Designing an antibody Fv against an ABM domain-containing protein

The binder covers a surface of the target, an ABM domain-containing protein, where helices, a loop and a strand lie side by side. The patch mixes hydrophobic side chains with charged ones.

Target sequence: MTMVVAILQAKPGQEDTLEEALREVAARSREEPGAMAYTVGRRQGGRFLVAERYADRAACDAHFAAPYVTGLLARFPELLDGEPQVELTDVVTGFVR

Starting Fv: VH: QVQLVQSGAEVKKPGASVKVSCKASGYNHWLFLIHWVRQAPGQGLEWMGRILLAGGDPKYAPRLQDRVTMTRDTSTSTVYMELSSLRSEDTAVYYCARSPFLMAGELRVWGQGTTVTVSS VL: DVVMTQSPLSLPVTLGQPASISCKSSQSLEKSDGYTYLNWFQQRPGQSPRRLIYKADKLSSGVPDRFSGSGSGTDFTLKISRVEAEDVGVYYCMQGLQPPFTFGQGTRLEIK

Predicted structure:
Amino acid sequence: MTMVVAILQAKPGQEDTLEEALREVAARSREEPGAMAYTVGRRQGGRFLVAERYADRAACDAHFAAPYVTGLLARFPELLDGEPQVELTDVVTGFVR
Amino acid sequence: QVQLVQSGAEVKKPGASVKVSCKASGYNHWLFLIHWVRQAPGQGLEWMGRILLAGGDPKYAPRLQDRVTMTRDTSTSTVYMELSSLRSEDTAVYYCARSPFLMAGELRVWGQGTTVTVSS
Amino acid sequence: DVVMTQSPLSLPVTLGQPASISCKSSQSLEKSDGYTYLNWFQQRPGQSPRRLIYKADKLSSGVPDRFSGSGSGTDFTLKISRVEAEDVGVYYCMQGLQPPFTFGQGTRLEIK
């Protein structure tokens, strides 16, 4: 299994726009056969945490190639205050109910 | 420590294609761009295009878009640049370079270069 | 395309003396975010280019502080306060505002 953790800092005034975009990506990701989890949290000041889990690296790659993901990435210059922080690694242990 | 390692030198005839590889190592961060920049002998630098390793379509320089193709192999963290219909003026050193995702023009890390010679 | 024009194209300098390289862009490199998308690169003989300066005036990590960048809008300058033998090479400005990203013609710095 592959996990992704992202930290996205929204620009001032773009917090709700970024949330709406992330909600759409989450909804679309639910239909991906290899996407096991896509969870979005929002902290004060428009700091978003995204926790993702994929069946394998190929499923993760397919997610990041999807038009709704590449479309969101293309909007990051207008939405984010600074570079997105994105970490990818293999899962060592865990569960989801 | 981020490194970009390119494939070895190539000698080609006019009309052939060349495919140069660029392997990224030392990364645990995924969202970065790989650019290709070439330099003809005694000449300056020409940007050819860029590709996001994670996915999506490459972006090419308009002058080259009909002949250049950039692809990726995410399992090996490798990108490829293929230039078709080679001419003698395509003789150059071909570099890959990495930029951050948002600061796409900040070519922070460069590969060692791959010499491509096109001669009859 | 944004045209980048450097001057001089050849710069012989006495060791230990200052050097200055000018770069002009055909349009402003300032963005509404307040940043200026101008980079400077150094290419030593036989080596890959190396970034010296980004966002017009910010020094890249590991670059000696005798290098500095300045300018705004369309006019930019790279300065070396005291030229050393290791500074021999070609210097390029590059606009990073919009694709296709474009470079100046290069300035060849040499010790006379």

Every structure here is predicted, and each verdict on binding is computed from those structures rather than measured. Numbering runs sequentially along each chain. Binder residues are marked heavy or light, and all others belong to the target. Each variant is built on and compared with the baseline, the best design so far.

Heavy L31 in CDR-H1 rests against L73, P84 and V86. Heavy L102 in CDR-H3 touches F76, P77 and the loop from G82 to P84, and its backbone hydrogen-bonds to E83. Does the heavy L31I/L102Y variant show enhanced affinity over the starting design?

Result: No, predicted affinity is greatly diminished. The Fv cannot be placed reliably on the target, so there are no contacts to explain the loss.

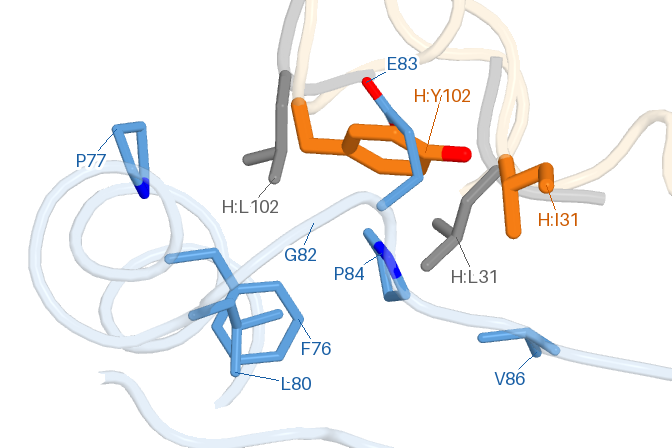
Heavy L31I/L102Y is laid onto the starting pose near F76, P84 and V86, with old side chains gray, new ones orange and target residues blue. Only one of the repeated predictions is pictured each time, with dashes for its possible hydrogen bonds; a bond that most other predictions lack is treated as absent in the text.

Heavy W30 lies against F64 on a helix and L88 on the strand, while heavy L102 spans helix and loop. Does heavy W30M/L102V improve complementarity at the interface?

Result: No, predicted binding worsens sharply, and again no dependable arrangement emerges. Both replacements shrink a hydrophobic side chain, which may leave too little surface to bury.

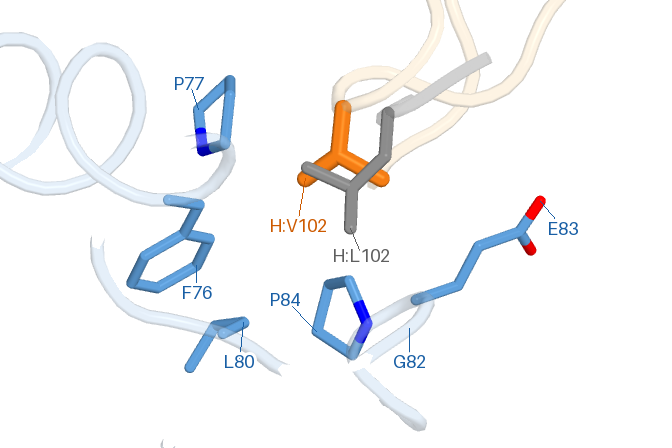
Heavy L102V is shown with F76, P77, E83 and P84.

Heavy A54 in CDR-H2 only grazes F64 and A65, while heavy W30 contacts F64 and L88. Does the heavy W30Y/A54L variant still hold onto the target as well as before?

Result: Yes, and it is predicted to hold even better, so it becomes the baseline. Heavy L54 meets F64 and L88, while heavy Y30 keeps L88 and forms a backbone-to-backbone hydrogen bond with V86. Heavy G56 makes a similar bond with F64 and heavy L31 reaches F76, though heavy T74 in the framework stops pressing against D61. The leucine plausibly takes over covering F64 as the tyrosine settles along the strand, but the credit belongs to the pair.

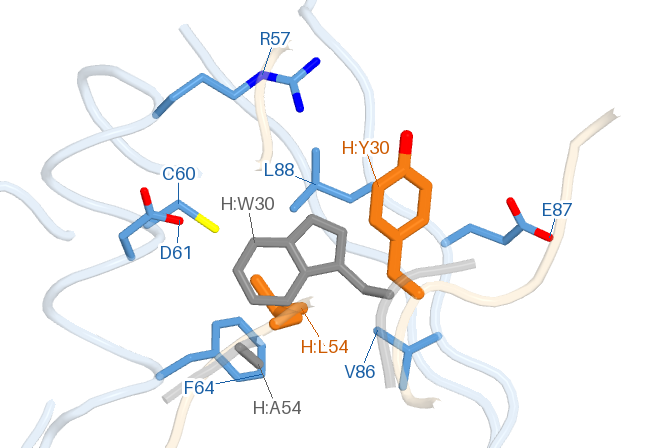
Heavy W30Y/A54L is shown with F64, V86 and L88.

Heavy G55 brushes F64 and A65, and heavy A104 makes no lasting target contact. Is binding lost with heavy G55I/A104P?

Result: No, predicted binding is gained, and both replacements join the baseline. Heavy I55 lies against F64 and L73, although heavy L54 releases L88 and heavy G56 loses its bond to F64. Isoleucine probably buries hydrophobic helix surface that glycine leaves open. Heavy P104 stays off the target but could help by stiffening CDR-H3.

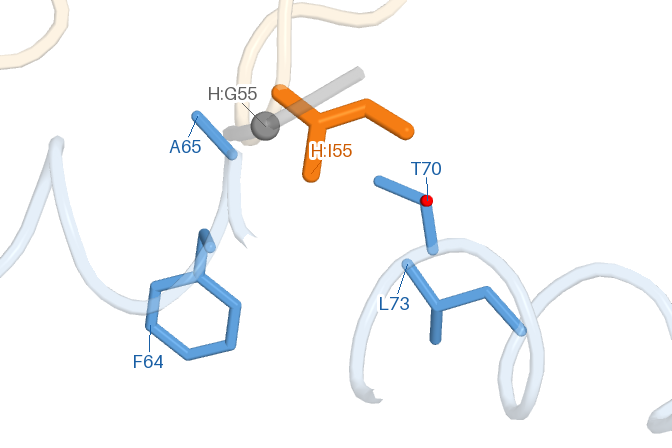
Heavy G55I is shown with F64, A65, T70 and L73.

Heavy I55 now covers F64 and L73. Heavy F101 touches L73 and F76, with its backbone bonded to E83. Does the heavy I55G/F101I variant show enhanced affinity over the baseline?

Result: No, predicted affinity is diminished. Heavy G55 scarcely reaches the target, though the earlier contacts of heavy L54 and heavy G56 return. Heavy I101 keeps L73 and the E83 bond and adds P84, but both it and heavy L31 lose F76. Thinner hydrophobic coverage is a likely cause.

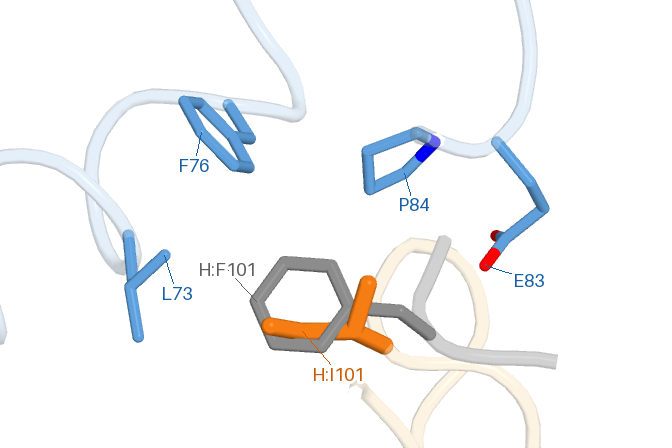
Heavy F101I is shown with L73, F76, E83 and P84.

Heavy Y30 bonds to the V86 backbone and leans on L88, whereas light D33 has no regular partner on the target. Does heavy Y30L/light D33R improve complementarity at the interface?

Result: No, modelled binding worsens. Heavy L30 keeps the tyrosine's contacts and light R33 gains none, so the contacts do not explain the decline.

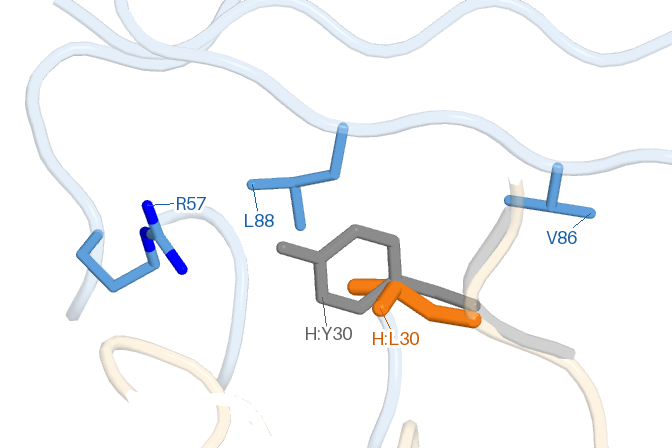
Heavy Y30L is shown with target R57, V86 and L88.

Heavy D57 makes no sustained contact, while heavy F101 sits against L73 and F76. Does the heavy D57V/F101I variant still hold onto the target as well as before?

Result: No, it is predicted to hold on far less well. Heavy V57 merely skims T70. Heavy I101 keeps the E83 bond but trades L73 and F76 for P84, which heavy L102 gives up. A new salt bridge from heavy R72 to D61 apparently cannot offset the lost helix contacts.

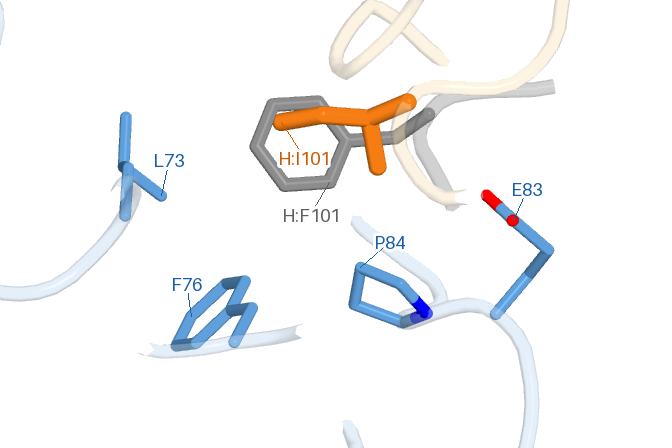
Heavy F101I appears beside L73, F76, E83 and P84.

Heavy I55 engages F64 and L73, and heavy D57 stays off the target. Is binding lost with heavy I55G/D57V?

Result: Yes, predicted binding declines. Heavy G55 only grazes F64 and A65, and heavy V57 finds no steady partner. Heavy R72 pairs with D61 and heavy S75 touches target R57, but heavy T74 loses its hydrogen bond to D61. Uncovering F64 and L73 may account for the decline.

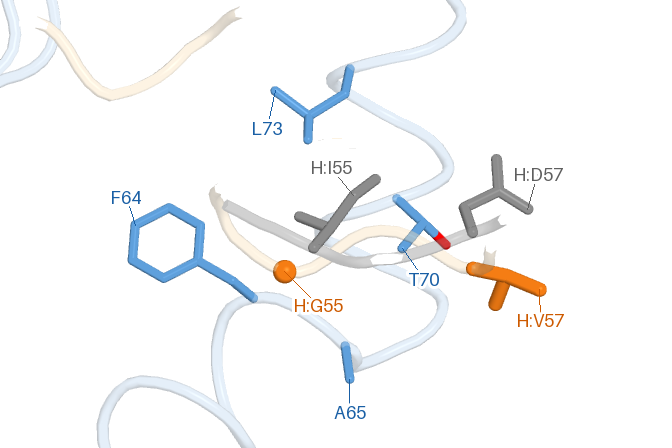
Heavy I55G/D57V is shown with F64, A65, T70 and L73.

Heavy Y30 holds the strand at V86 and L88, and heavy I55 holds F64 and L73. Does the heavy Y30L/I55G variant show enhanced affinity over the baseline?

Result: No, computed affinity is diminished. Heavy L30 preserves the strand contacts, while heavy G55 leaves F64 barely covered and loses L73. That suggests the missing isoleucine matters, though heavy Y30L may contribute.

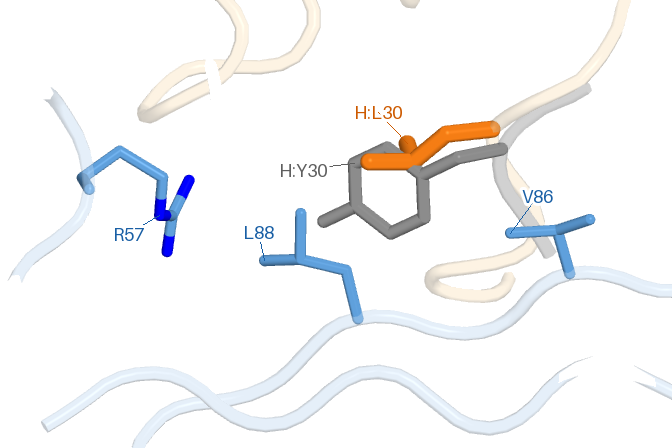
Heavy Y30L appears beside target R57, V86 and L88.

Heavy P100 rests on E83, and its neighbor heavy S99 has no consistent target contact. Does heavy S99T/P100K improve complementarity at the interface?

Result: No, predicted binding worsens. Heavy K100 touches E83 without forming a salt bridge, and heavy T99 adds no contact. Heavy R72 pairs with D61, but heavy Y30 loses its V86 bond, heavy T74 its D61 bond and heavy L31 its contact with F76. Perhaps the rigid proline helps set how the whole Fv sits.

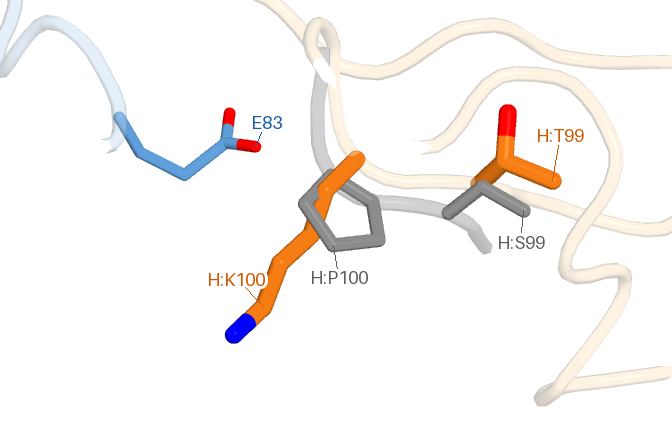
Heavy S99T/P100K is shown with E83.

The ring of heavy F101 meets L73 and F76, while light D33 lies outside the contact area. Does the heavy F101I/light D33R variant still hold onto the target as well as before?

Result: No, its expected hold is much weaker. Heavy I101 keeps the E83 bond but shifts to P84, and light R33 remains unengaged. Heavy L54 gains V86, while heavy L31 loses F76 and heavy L102 loses P84. Isoleucine seems a poor substitute for the reach and flat face of the ring.

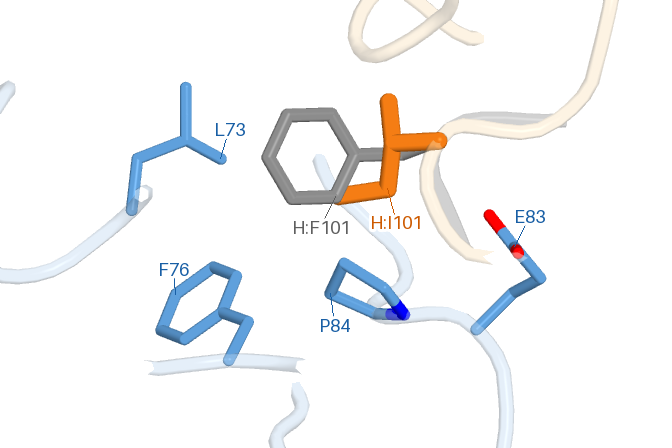
Heavy F101I is drawn with L73, F76, E83 and P84.

Heavy Y30 contacts V86 and L88, and heavy F101 contacts L73, F76 and E83. Is binding lost with heavy Y30W/F101S?

Result: Yes, predicted binding declines steeply. Heavy W30 keeps the strand contacts, adds E87 and bonds to the L88 backbone. Heavy S101 gains a further hydrogen bond to E83 but abandons L73 and F76, while heavy L31 loses F76 and heavy L102 loses G82. New hydrogen bonds must compete with water, and here they probably cannot repay the lost hydrophobic burial.

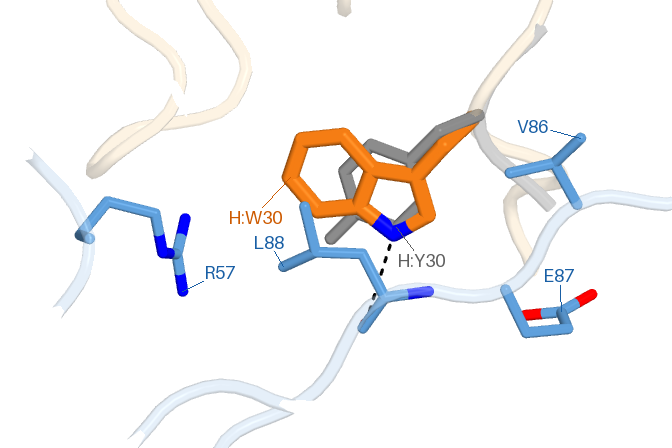
Heavy Y30W is shown with V86, E87 and L88.

Heavy L31 touches F76, P84 and V86, and heavy L102 fits between F76, P77 and the loop. Does the heavy L31I/L102N variant show enhanced affinity over the baseline?

Result: No, predicted affinity is greatly diminished, and the complex is too uncertain to read contacts from. Asparagine is close to leucine in size, but its polar amide may be costly to bury here.

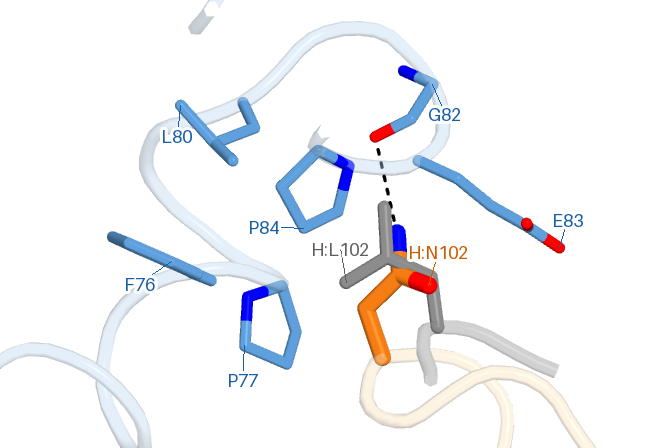
Heavy L102N is shown with F76, P77, E83 and P84.

Heavy H29 lightly brushes Q85 and V86, while heavy F101 covers L73 and F76. Does heavy H29L/F101I improve complementarity at the interface?

Result: No, modelled binding becomes far worse. Heavy L29 only skims V86 and E87. Heavy I101 keeps L73 and the E83 bond but exchanges F76 for P84. Heavy L102 loses P84, and heavy S75 gains target R57. In every variant carrying it, heavy I101 misses F76, which suggests that this aromatic pairing matters.

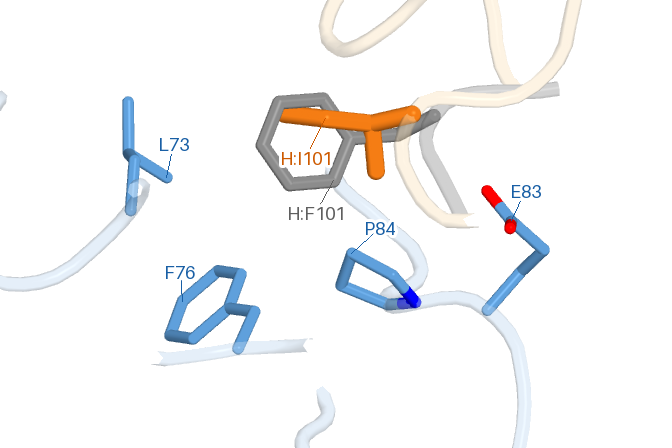
Heavy F101I is seen near L73, F76, E83 and P84.

Heavy Y30 lies along V86 and L88, and heavy L102 grips F76, P77 and the loop around E83. Does the heavy Y30L/L102I variant still hold onto the target as well as before?

Result: No, it is predicted to hold on far less well. Heavy L30 keeps the strand contacts. Heavy I102 retains F76, P77 and G82 but loses P84 and E83, backbone bond included, and heavy T74 loses its bond to D61. Isoleucine branches closer to the backbone than leucine, which may keep it from settling against the loop.

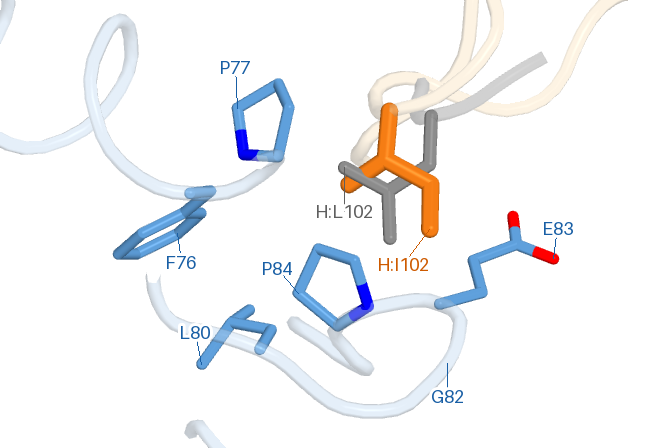
Heavy L102I is shown with F76, P77, G82, E83 and P84.

Heavy F101 and heavy L102 together cover L73, F76, P77 and the loop, and both backbones bond to E83. Is binding lost with heavy F101N/L102K?

Result: Yes, computed binding declines sharply, and no trustworthy placement remains. Polar and charged side chains probably suit this largely hydrophobic patch poorly, even with acidic E83 nearby.

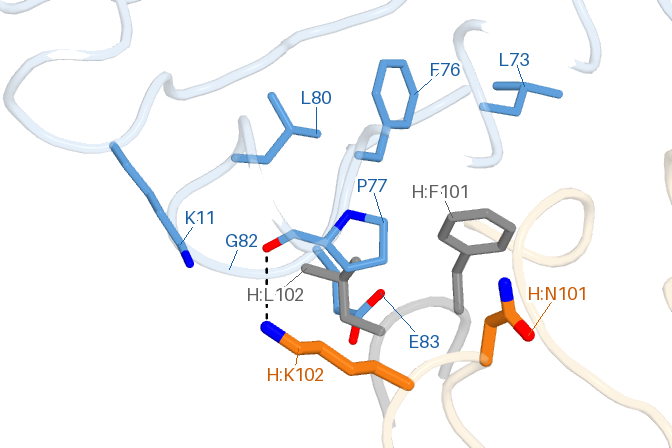
Heavy F101N/L102K is shown with K11, L73, F76 and E83.

Heavy L31 meets F76, P84 and V86, while heavy L102 bridges F76, P77 and the loop. Does the heavy L31F/L102R variant show enhanced affinity over the baseline?

Result: No, predicted affinity is greatly diminished. Heavy F31 keeps the leucine's contacts and adds L73, and heavy R72 pairs with D61. Heavy R102 retains G82 and E83 and bonds to the L80 backbone, but it leaves F76, P77 and P84 and brings its positive charge near K11. Heavy F101 also loses L73 and F76. Repulsion and lost packing probably outweigh the gains.

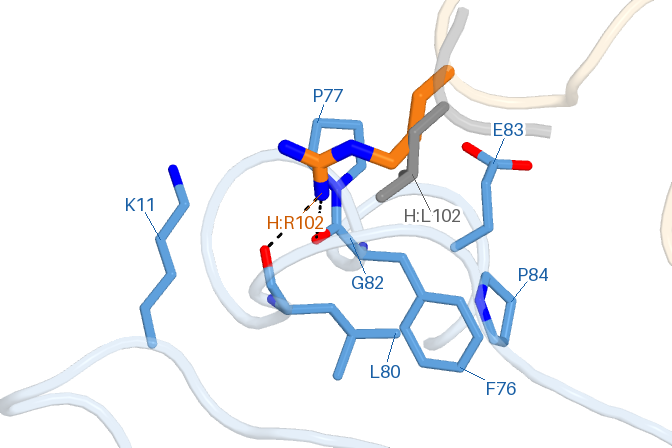
Heavy L102R is shown with K11, F76, L80 and E83.

The best design overall carries heavy W30Y/A54L/G55I/A104P. It is predicted to bind far better than the starting Fv, and its interface is modelled with confidence.

Final Fv: VH: QVQLVQSGAEVKKPGASVKVSCKASGYNHYLFLIHWVRQAPGQGLEWMGRILLLIGDPKYAPRLQDRVTMTRDTSTSTVYMELSSLRSEDTAVYYCARSPFLMPGELRVWGQGTTVTVSS VL: DVVMTQSPLSLPVTLGQPASISCKSSQSLEKSDGYTYLNWFQQRPGQSPRRLIYKADKLSSGVPDRFSGSGSGTDFTLKISRVEAEDVGVYYCMQGLQPPFTFGQGTRLEIK

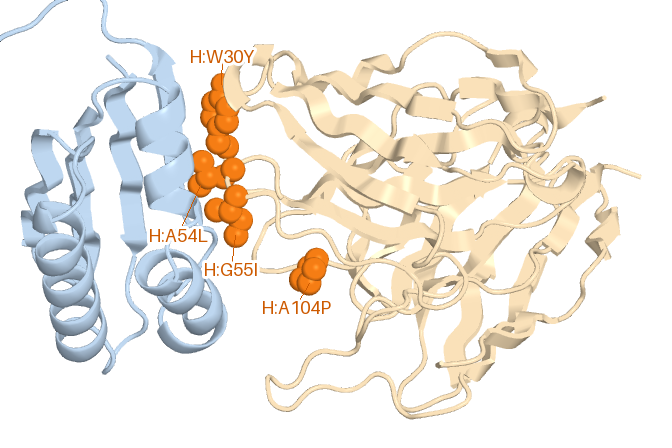
The final complex shows the target in pale blue and the binder in pale orange, with side chains that differ from the start as orange spheres.

The predictions favor a heavy chain that covers the target's hydrophobic helix surfaces while bonding through its backbone to the loop and strand. At the center, they favor an aromatic ring at heavy 101 against L73 and F76, and leucine at heavy 102 between F76, P77 and the loop. Both backbones bond to E83, on which heavy P100 rests. Around this core they favor aliphatic side chains: heavy L54 on F64, heavy I55 on F64 and L73, and heavy L31 on F76, P84 and V86. Heavy Y30 follows the strand at V86 and L88, and heavy T74 bonds to D61.

Because replacements come in pairs, these preferences for single positions are inferences. The predictions argue most strongly against replacing heavy L102, even with isoleucine, and against smaller or polar side chains at heavy 101. They also disfavor glycine at heavy 55, positive charge near K11, and trading hydrophobic coverage for extra hydrogen bonds or salt bridges.